Building a minibinder for a vesicle-associated membrane protein

The target is a eukaryotic vesicle-associated membrane protein: MSIIYALVAKGSVILAEYTNSSGNFTTVTEAILEKIPPNNSKLTYVYDRYLFHYICEDGLTYMCMADDSFGRRIPFAFLQDIKERFLTQYSRESALSAQVPYAMNEFSKTIAKQMEYYSTNPEADRIKQVQGEIEQVKDVMVHNIGESCSMIPKVF

The starting minibinder is: MKTYQAYIYVYNKNGKLVMEMEQEIEADEDISPKDLVKYAYEMALDLVEALNIKDVTIKILIERIN

Predicted structure:
Amino acid sequence: MSIIYALVAKGSVILAEYTNSSGNFTTVTEAILEKIPPNNSKLTYVYDRYLFHYICEDGLTYMCMADDSFGRRIPFAFLQDIKERFLTQYSRESALSAQVPYAMNEFSKTIAKQMEYYSTNPEADRIKQVQGEIEQVKDVMVHNIGESCSMIPKVF
Amino acid sequence: MKTYQAYIYVYNKNGKLVMEMEQEIEADEDISPKDLVKYAYEMALDLVEALNIKDVTIKILIERIN
């Protein structure tokens, strides 16, 4: 299975995108893009049999959707690659100044090429194996609005 | 200004992890831990509501990074 859809955005303005599917992903994409806070973040969201992932760094968002069997490591490696290539081709300032959708859609060719590479290359899987000992997740607090919360110091 | 990293985990009613988020937060020196958690919770809740995820449990870890 594969990475199916990817884009680069400034806020909710899509600068470039590519999909190898006829599916309609705009509802989930728009909902996520509209709610990304201004500071840096990463996200994984489970939507049916797909995972949506994004990296938001310094005002630009790199997002993809992949089959859930693909895990998270390969899609995030792909997004990191896309980020590096995008910022090599465009300045961050020019991307942040864009006023219209698809202002940099020529980049969709690069997205398509790297999507195929990360979807089909066994070496992309190998990256996952090398980085399997990362950060310990800290136990924390839980709940909806109106329920209790607590803060817990980081534990290794 | 202080910079914090929030780690946010959203589970559905069956206990399945359906959303995972890492979020930087910049805040004033005077922010209380309670208000910081509330701010992170509200950011997560905005996404939960926009994606129409029902009956969620939200776990939040916050650490200072500067």

All structures and binding effects here come from computation, not measurement.

The first design makes Glu20Gln/Lys59Arg in the binder. Glu20, in the second strand, shares a backbone hydrogen bond with the target's Thr44, while Lys59, in the third, has no stable partner. Relative to the starting design, the pair is predicted to bind about the same. Gln20 keeps the bond, which needs no particular side chain, and Arg59 rests on the target's Met141 to no evident benefit. The starting design remains the parent, the best so far, on which new substitutions are made.

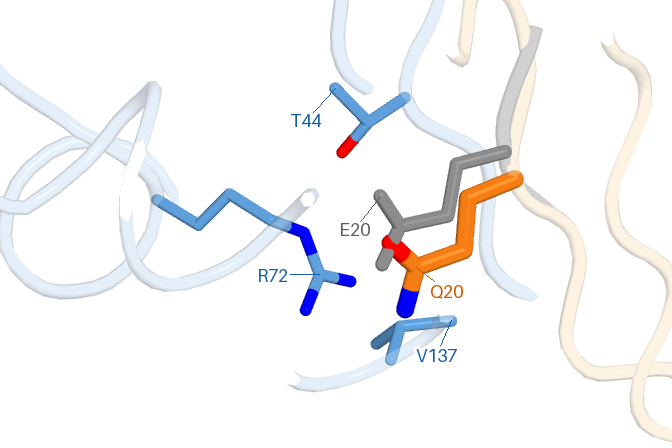
Glu20Gln, with the old side chain gray, the new one orange, and the target's Thr44, Arg72 and Val137 blue. The close-ups each come from a single predicted structure, whose polar contacts are dashed; the discussion ignores those that don't recur across predictions.

Next comes Val18Ile/Leu47Phe. Val18 bonds backbone to backbone with the target's Val46, and Leu47, on the binder's helix, leans on the target's Lys35. This binder is predicted to bind more strongly than the parent, and replaces it. Ile18 keeps the strand pairing, while Phe47 reaches the target's Ile32, Lys35, Ile36, Leu43 and Tyr54. A broad ring plausibly suits this largely hydrophobic patch, though neither substitution is tested alone.

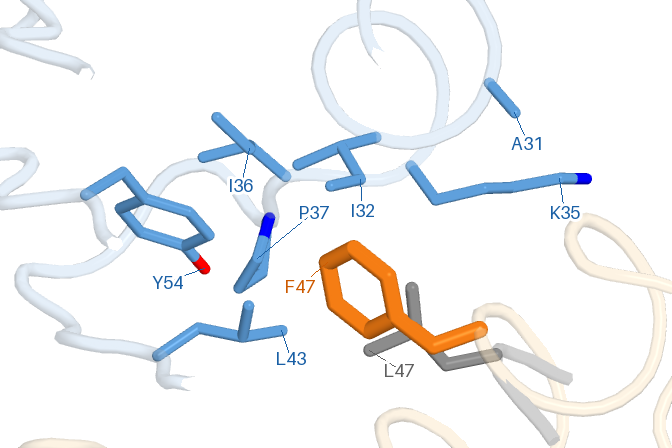
Leu47Phe among target residues Ile32, Lys35, Ile36, Leu43 and Tyr54.

Tyr39Arg/Leu51Ile changes the helix, where Tyr39 grazes the target's Asn39 and Leu51 sits against its Tyr45. Predicted binding drops sharply. Arg39 finds no lasting partner, and although Ile51 still meets Tyr45, the binder's Met43 and Ile53 lose their hold on the target's Pro37 and Tyr45. Isoleucine branches close to the backbone and may seat the helix less well, but the arginine could also be responsible.

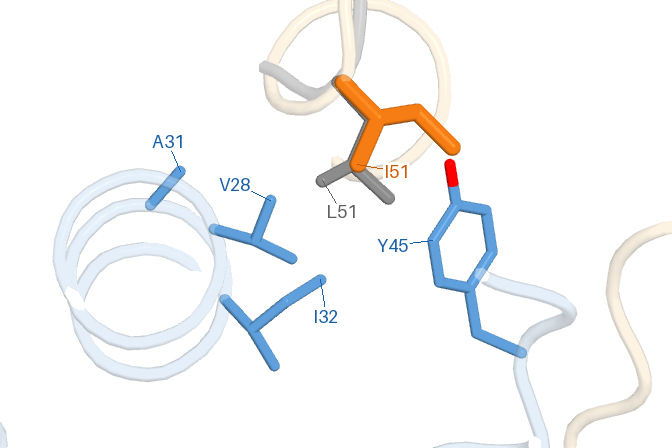
Leu51Ile near the target's Val28, Ala31, Ile32 and Tyr45.

In Tyr41Glu/Asp46Tyr/Glu63Arg, the outgoing helix residues Tyr41 and Asp46 lie against the target's Ile145 and brush its Lys35, respectively, while Glu63 skims its Gln136. With these in place, modelled binding is much weaker than for the parent. Tyr46 leans on Lys35 and hydrogen-bonds to its backbone, but Glu41 and Arg63 engage nothing consistently. Trading an aromatic contact for a charge at position 41 may outweigh that gain.

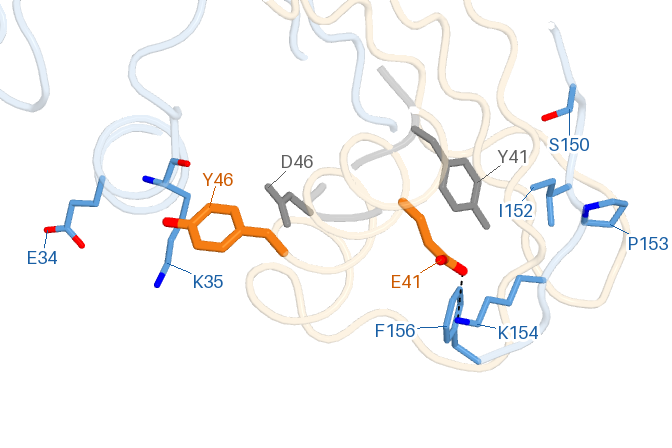
Tyr41Glu and Asp46Tyr, with target residues including Glu34, Lys35 and Ile152.

Met19Pro/Ile60Ser replaces a strand methionine lying on the target's Leu43 and Tyr45, and an isoleucine just within reach of its Met141. Relative to the parent, this design is predicted to bind far worse, and no reliable bound structure emerges. Proline lacks a backbone NH and fits strands poorly, so it could disrupt the pairing as well as remove methionine's packing. Serine may also weaken the binder's fold.

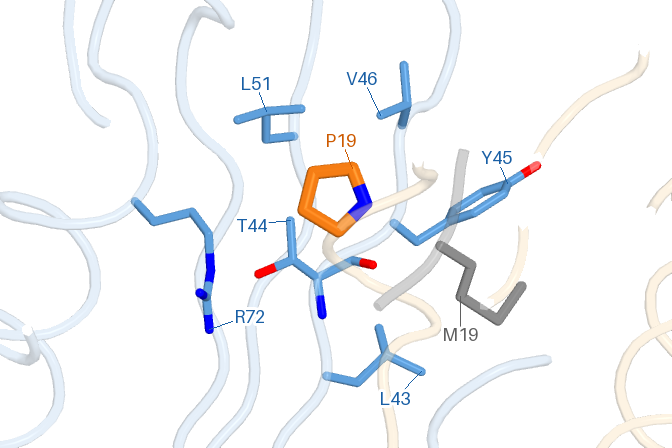
Met19Pro laid onto the parent's pose, beside the target's Leu43, Thr44, Tyr45 and Val46.

Met19Thr/Phe47Met/Asp55Asn alters the same methionine, the ring covering the target's patch around Ile32 and Leu43, and a loop residue grazing its Ser148. This binder is expected to bind much more weakly than the parent, again without a dependable pose. Threonine is comfortable in strands, so a loss of hydrophobic reach, at position 19, 47 or both, seems likelier than a broken strand.

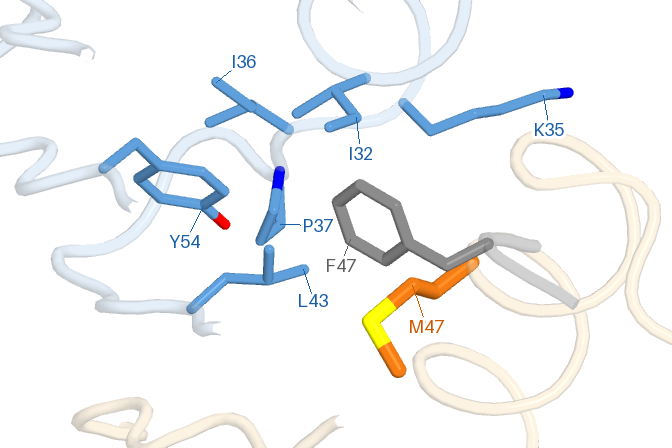
Phe47Met laid onto the parent's pose, with the target's Ile32, Lys35, Leu43 and Tyr54.

The next design is Glu24Ser/Ile60Phe/Leu61Tyr. Glu24 hydrogen-bonds through its backbone to the target's Asn39 and Asn40, Ile60 brushes its Met141, and Leu61 rests on its Val137. Computed binding stays put. Ser24 keeps the backbone bonds, as a smaller side chain easily can. Phe60 grazes the target's Ile152 and Tyr61 settles on its Val140, apparently exchanging one modest contact for another.

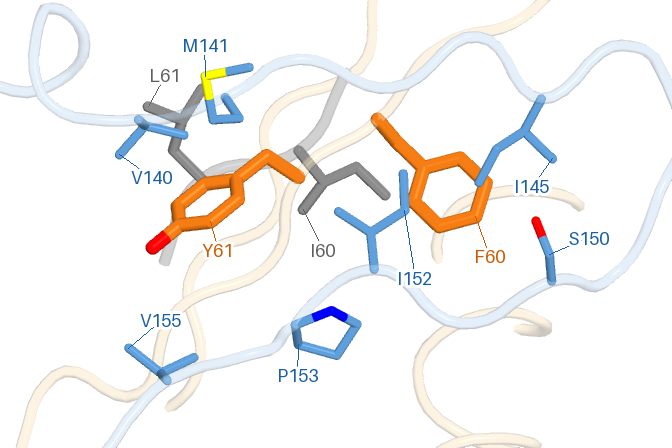
Leu61Tyr and Ile60Phe near the target's Val140, Met141 and Ile152.

Glu20Asn/Pro33Phe/Val56Phe follows. In the current parent, Glu20 adds a salt bridge with the target's Arg72 to its backbone bond. Pro33 has no regular partner, and Val56 skims the target's Ser148 and Cys149. With these substitutions, predicted binding is weaker. Phe33 reaches the target's Ile152 and Phe56 holds nothing, while short, neutral Asn20 keeps the backbone bond but loses the salt bridge, a plausible part of the cost.

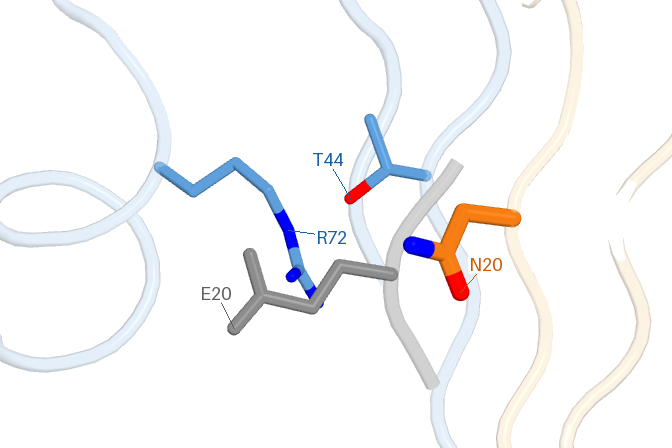
Glu20Asn with the target's Thr44 and Arg72.

In Gln23Leu/Lys59Arg/Ile62Leu, the old Gln23 touches and hydrogen-bonds to the target's Asn39, Lys59 brushes its Val140 and Val142, and Ile62 makes no persistent contact. Relative to the parent, this design is predicted to bind better, and all three substitutions carry forward. Leu23 still lies on Asn39, the binder's Tyr39 now supplies a hydrogen bond to it, and Met21 gains contact with the target's Pro37. Arg59 touches the target only lightly and Leu62 stays clear. A snugger fit around the Pro37 loop may explain the gain, but no single substitution can claim it.

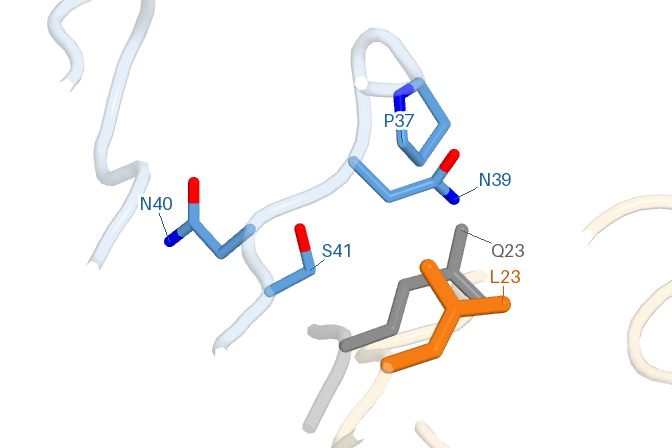
Gln23Leu beside the target's Pro37, Asn39, Asn40 and Ser41.

Val48Ala/Ile53Glu/Leu61Tyr changes a helix valine with no settled target contact, a loop isoleucine on the target's Tyr45, and a leucine skimming its stretch from Val137 to Val142. This binder is predicted to bind about as strongly as the parent. Glu53 still lies against Tyr45 and adds a hydrogen bond, which may compensate for its lower hydrophobicity. Tyr61 finds the target's Ile145, and Ala48 remains uninvolved.

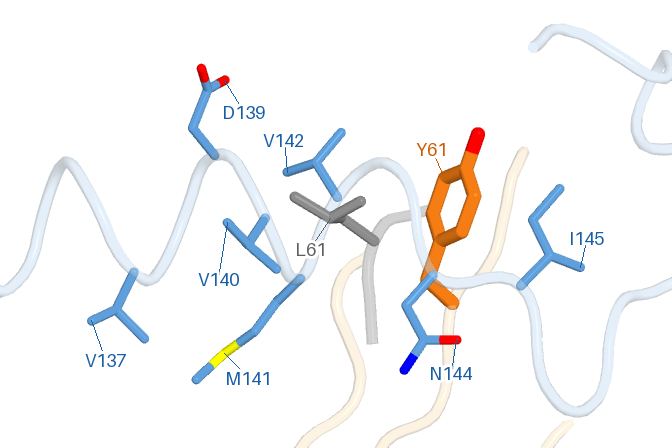
Leu61Tyr with the target's Val137, Val140, Val142 and Ile145.

Ile60Val/Leu61Tyr involves only the third strand, where both old residues lightly touch the target around Met141 and Val142. Modelled binding holds level. Val60 loses its contact, and Tyr61 merely grazes the target's Val140 and Asn144. Tyrosine's partners vary from design to design, suggesting that it has no defined pocket here.

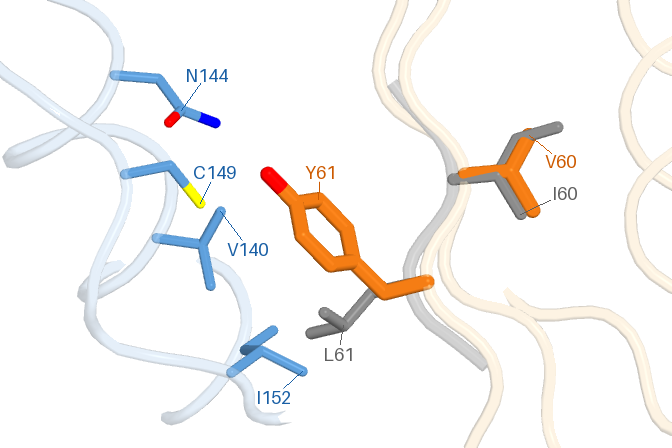
Leu61Tyr and Ile60Val, with the old binder laid onto the new pose, near the target's Val140 and Asn144.

Val37Ala/Ile60Val shortens a helix residue with no regular target partner, along with the isoleucine brushing the target's Met141 and Val142. With both in place, expected binding is about the same as for the parent. Ala37 just reaches the target's Met151 and Val60 falls out of contact, so these light touches seem to count for little.

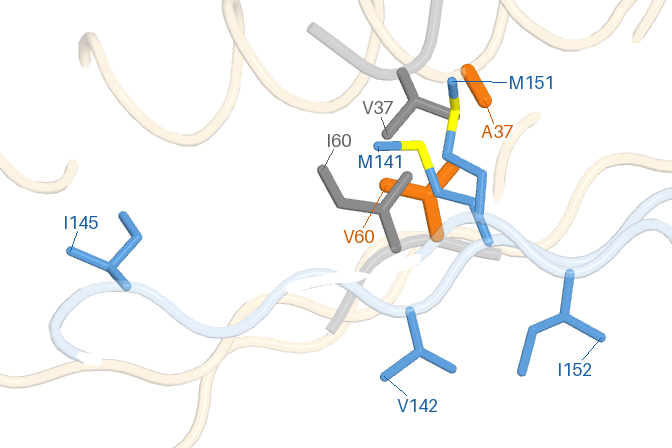
Ile60Val and Val37Ala near the target's Met141, Val142 and Met151.

Next is Glu24Asn/Leu51Val. Glu24 makes its backbone bonds to the target's Asn39 and Asn40 and rests on the latter, while Leu51 spans the target's Ile32 and Tyr45. Relative to the parent, the pair is expected to bind worse. Asn24 preserves its contacts, but Val51 no longer reaches Ile32. That points toward position 51, where valine is shorter than leucine and, like the earlier isoleucine, branches near the backbone.

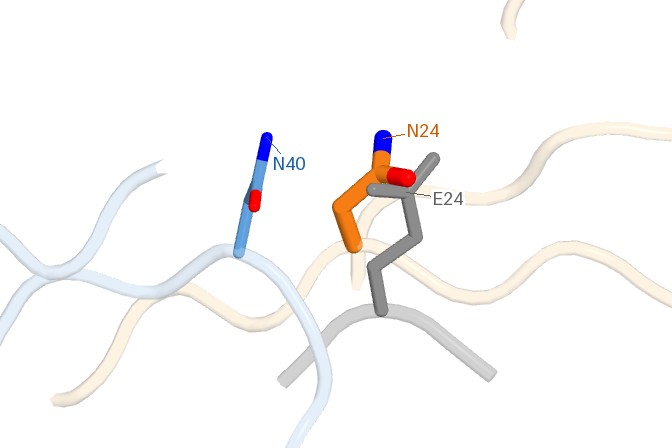
Glu24Asn beside the target's Asn40.

Ile18Tyr/Ile53Tyr/Ile60Phe puts rings in place of isoleucines that pair with the backbone of the target's Val46, rest on its Tyr45 and brush its Met141 and Val142, respectively. This binder is computed to bind far more weakly than the parent. Tyr18 keeps the pairing and adds packing on Val46, Tyr53 leaves Tyr45 to hydrogen-bond with the Val46 backbone, and Phe60 grazes the target's Ser150. Crowding near Val46 is possible, though the contacts do not explain so large a drop.

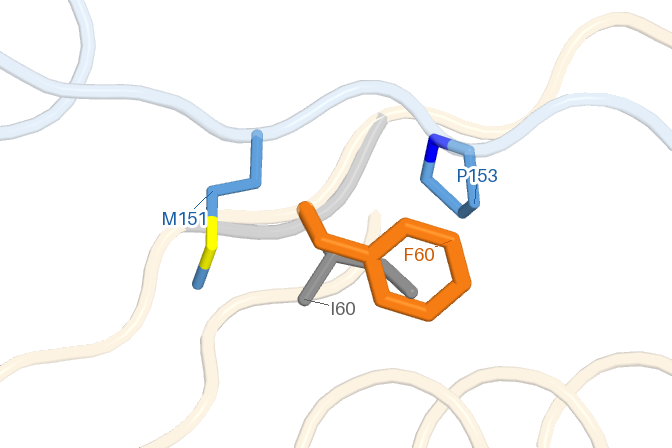
Ile60Phe, with the old binder laid onto the new pose, near the target's Met151 and Pro153.

Lys34Ser/Phe47Tyr swaps a helix lysine lacking a target partner and adds a hydroxyl to the ring that covers the target's Ile32, Lys35, Ile36, Pro37, Leu43 and Tyr54. Predicted binding falls steeply. Ser34 stays uninvolved, Tyr47 retains only Pro37 and Leu43, and the binder's Met21 and Glu24 lose contacts as the pose shifts. Burying a hydroxyl without a partner is costly, which may push the ring off this patch.

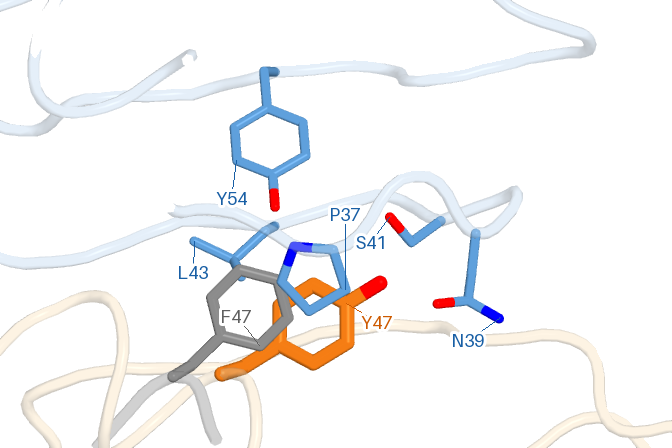
Phe47Tyr, with the old binder laid onto the new pose, near the target's Pro37, Leu43 and Tyr54.

In Met21Leu/Lys38Met/Leu61Tyr, the old Met21 lies on the target's Pro37 and Leu43, Lys38 has no stable contact, and Leu61 skims the loop around the target's Val140. With these changes, modelled binding matches the parent's. Leu21 gives up Pro37 but keeps Leu43, Met38 stays clear, and Tyr61 rests on the target's Val140 and Val142. Another hydrophobic side chain seems acceptable at position 21.

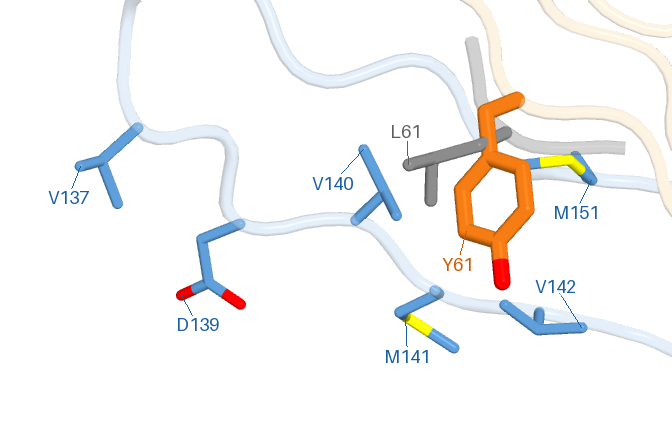
Leu61Tyr with the target's Val137, Val140, Met141 and Val142.

Phe47Leu/Ile60Val returns the ring on the target's hydrophobic patch to leucine and trims the isoleucine near its Met141. Relative to the parent, this design is predicted to bind about the same. Leu47 touches only the target's Ile32 and Lys35, Val60 holds nothing, and the binder's Leu51 picks up the target's Ala31. The helix apparently can resettle around leucine, a caution against crediting the earlier gain to phenylalanine alone.

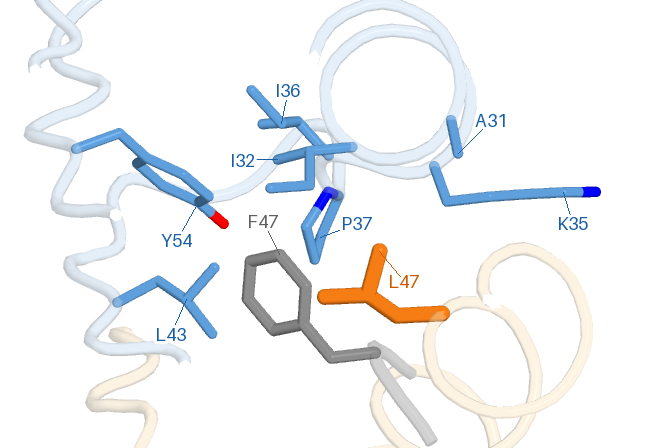
Phe47Leu among the target's Ala31, Ile32, Lys35 and Leu43.

Ile18Val/Met19Asn/Lys34Val changes the residue paired with the target's Val46, the methionine on its Leu43 and Tyr45, and the uninvolved helix lysine. This binder is predicted to bind much more weakly than the parent, with no trustworthy pose. Val18 paired normally in the starting design, so suspicion falls mainly on Asn19, which is short and polar where the target offers a hydrophobic surface.

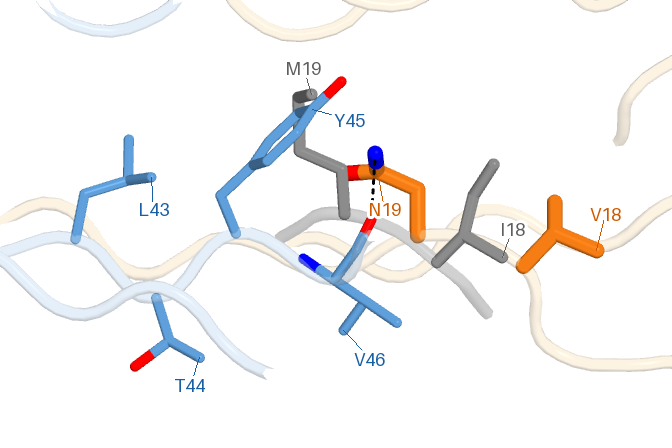
Met19Asn and Ile18Val along the target's Leu43, Thr44, Tyr45 and Val46.

Glu20Asn/Arg64Asp replaces the glutamate that bonds with the target's Thr44 and Arg72, and a third-strand arginine with no consistent target contact. Computed binding goes down. Asn20 keeps the backbone bond to Thr44 but again loses the salt bridge, while Asp64 stays clear. The missing charge pair is the likeliest cause, although glutamine was tolerated in the starting design, which lacked that bridge.

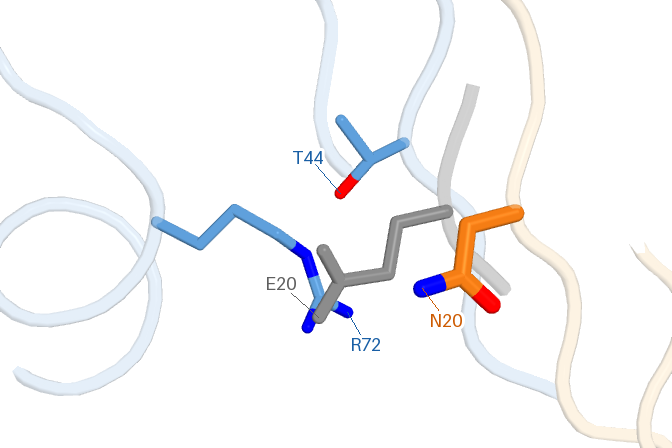
Glu20Asn next to the target's Thr44 and Arg72.

The best design overall carries Val18Ile/Gln23Leu/Leu47Phe/Lys59Arg/Ile62Leu, has a confidently modelled interface, and is predicted to bind better than the start: MKTYQAYIYVYNKNGKLIMEMELEIEADEDISPKDLVKYAYEMALDFVEALNIKDVTIRILLERIN

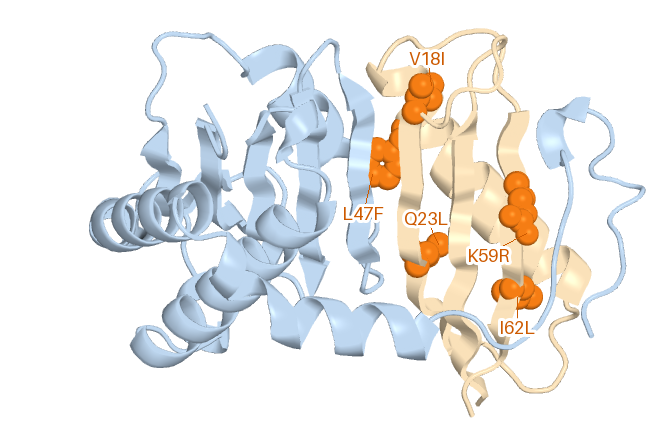
The final complex, with the target pale blue, the binder pale orange, and side chains that differ from the start as orange spheres.

The predictions favor a binder strand whose backbone at positions 18, 20, 22 and 24 pairs with the target's Val46, Thr44, Lys42 and Asn40. Along that strand they favor methionine at 19 over the target's Leu43 and Tyr45, glutamate at 20 for its Arg72, and methionine or leucine at 21. Leu23 and Tyr39 together suit the target's Asn39.

On the binder's helix, the predictions favor phenylalanine or leucine at 47 and leucine at 51, covering the hydrophobic surface around the target's Ile32 and Tyr45. Third-strand positions 60 and 61 appear tolerant and offer little gain. The choices to avoid, each tested only alongside other substitutions, are proline or short polar residues at 19, asparagine at 20, tyrosine at 47, valine or isoleucine at 51, charges in place of Tyr39 or Tyr41, and tyrosines at both 18 and 53.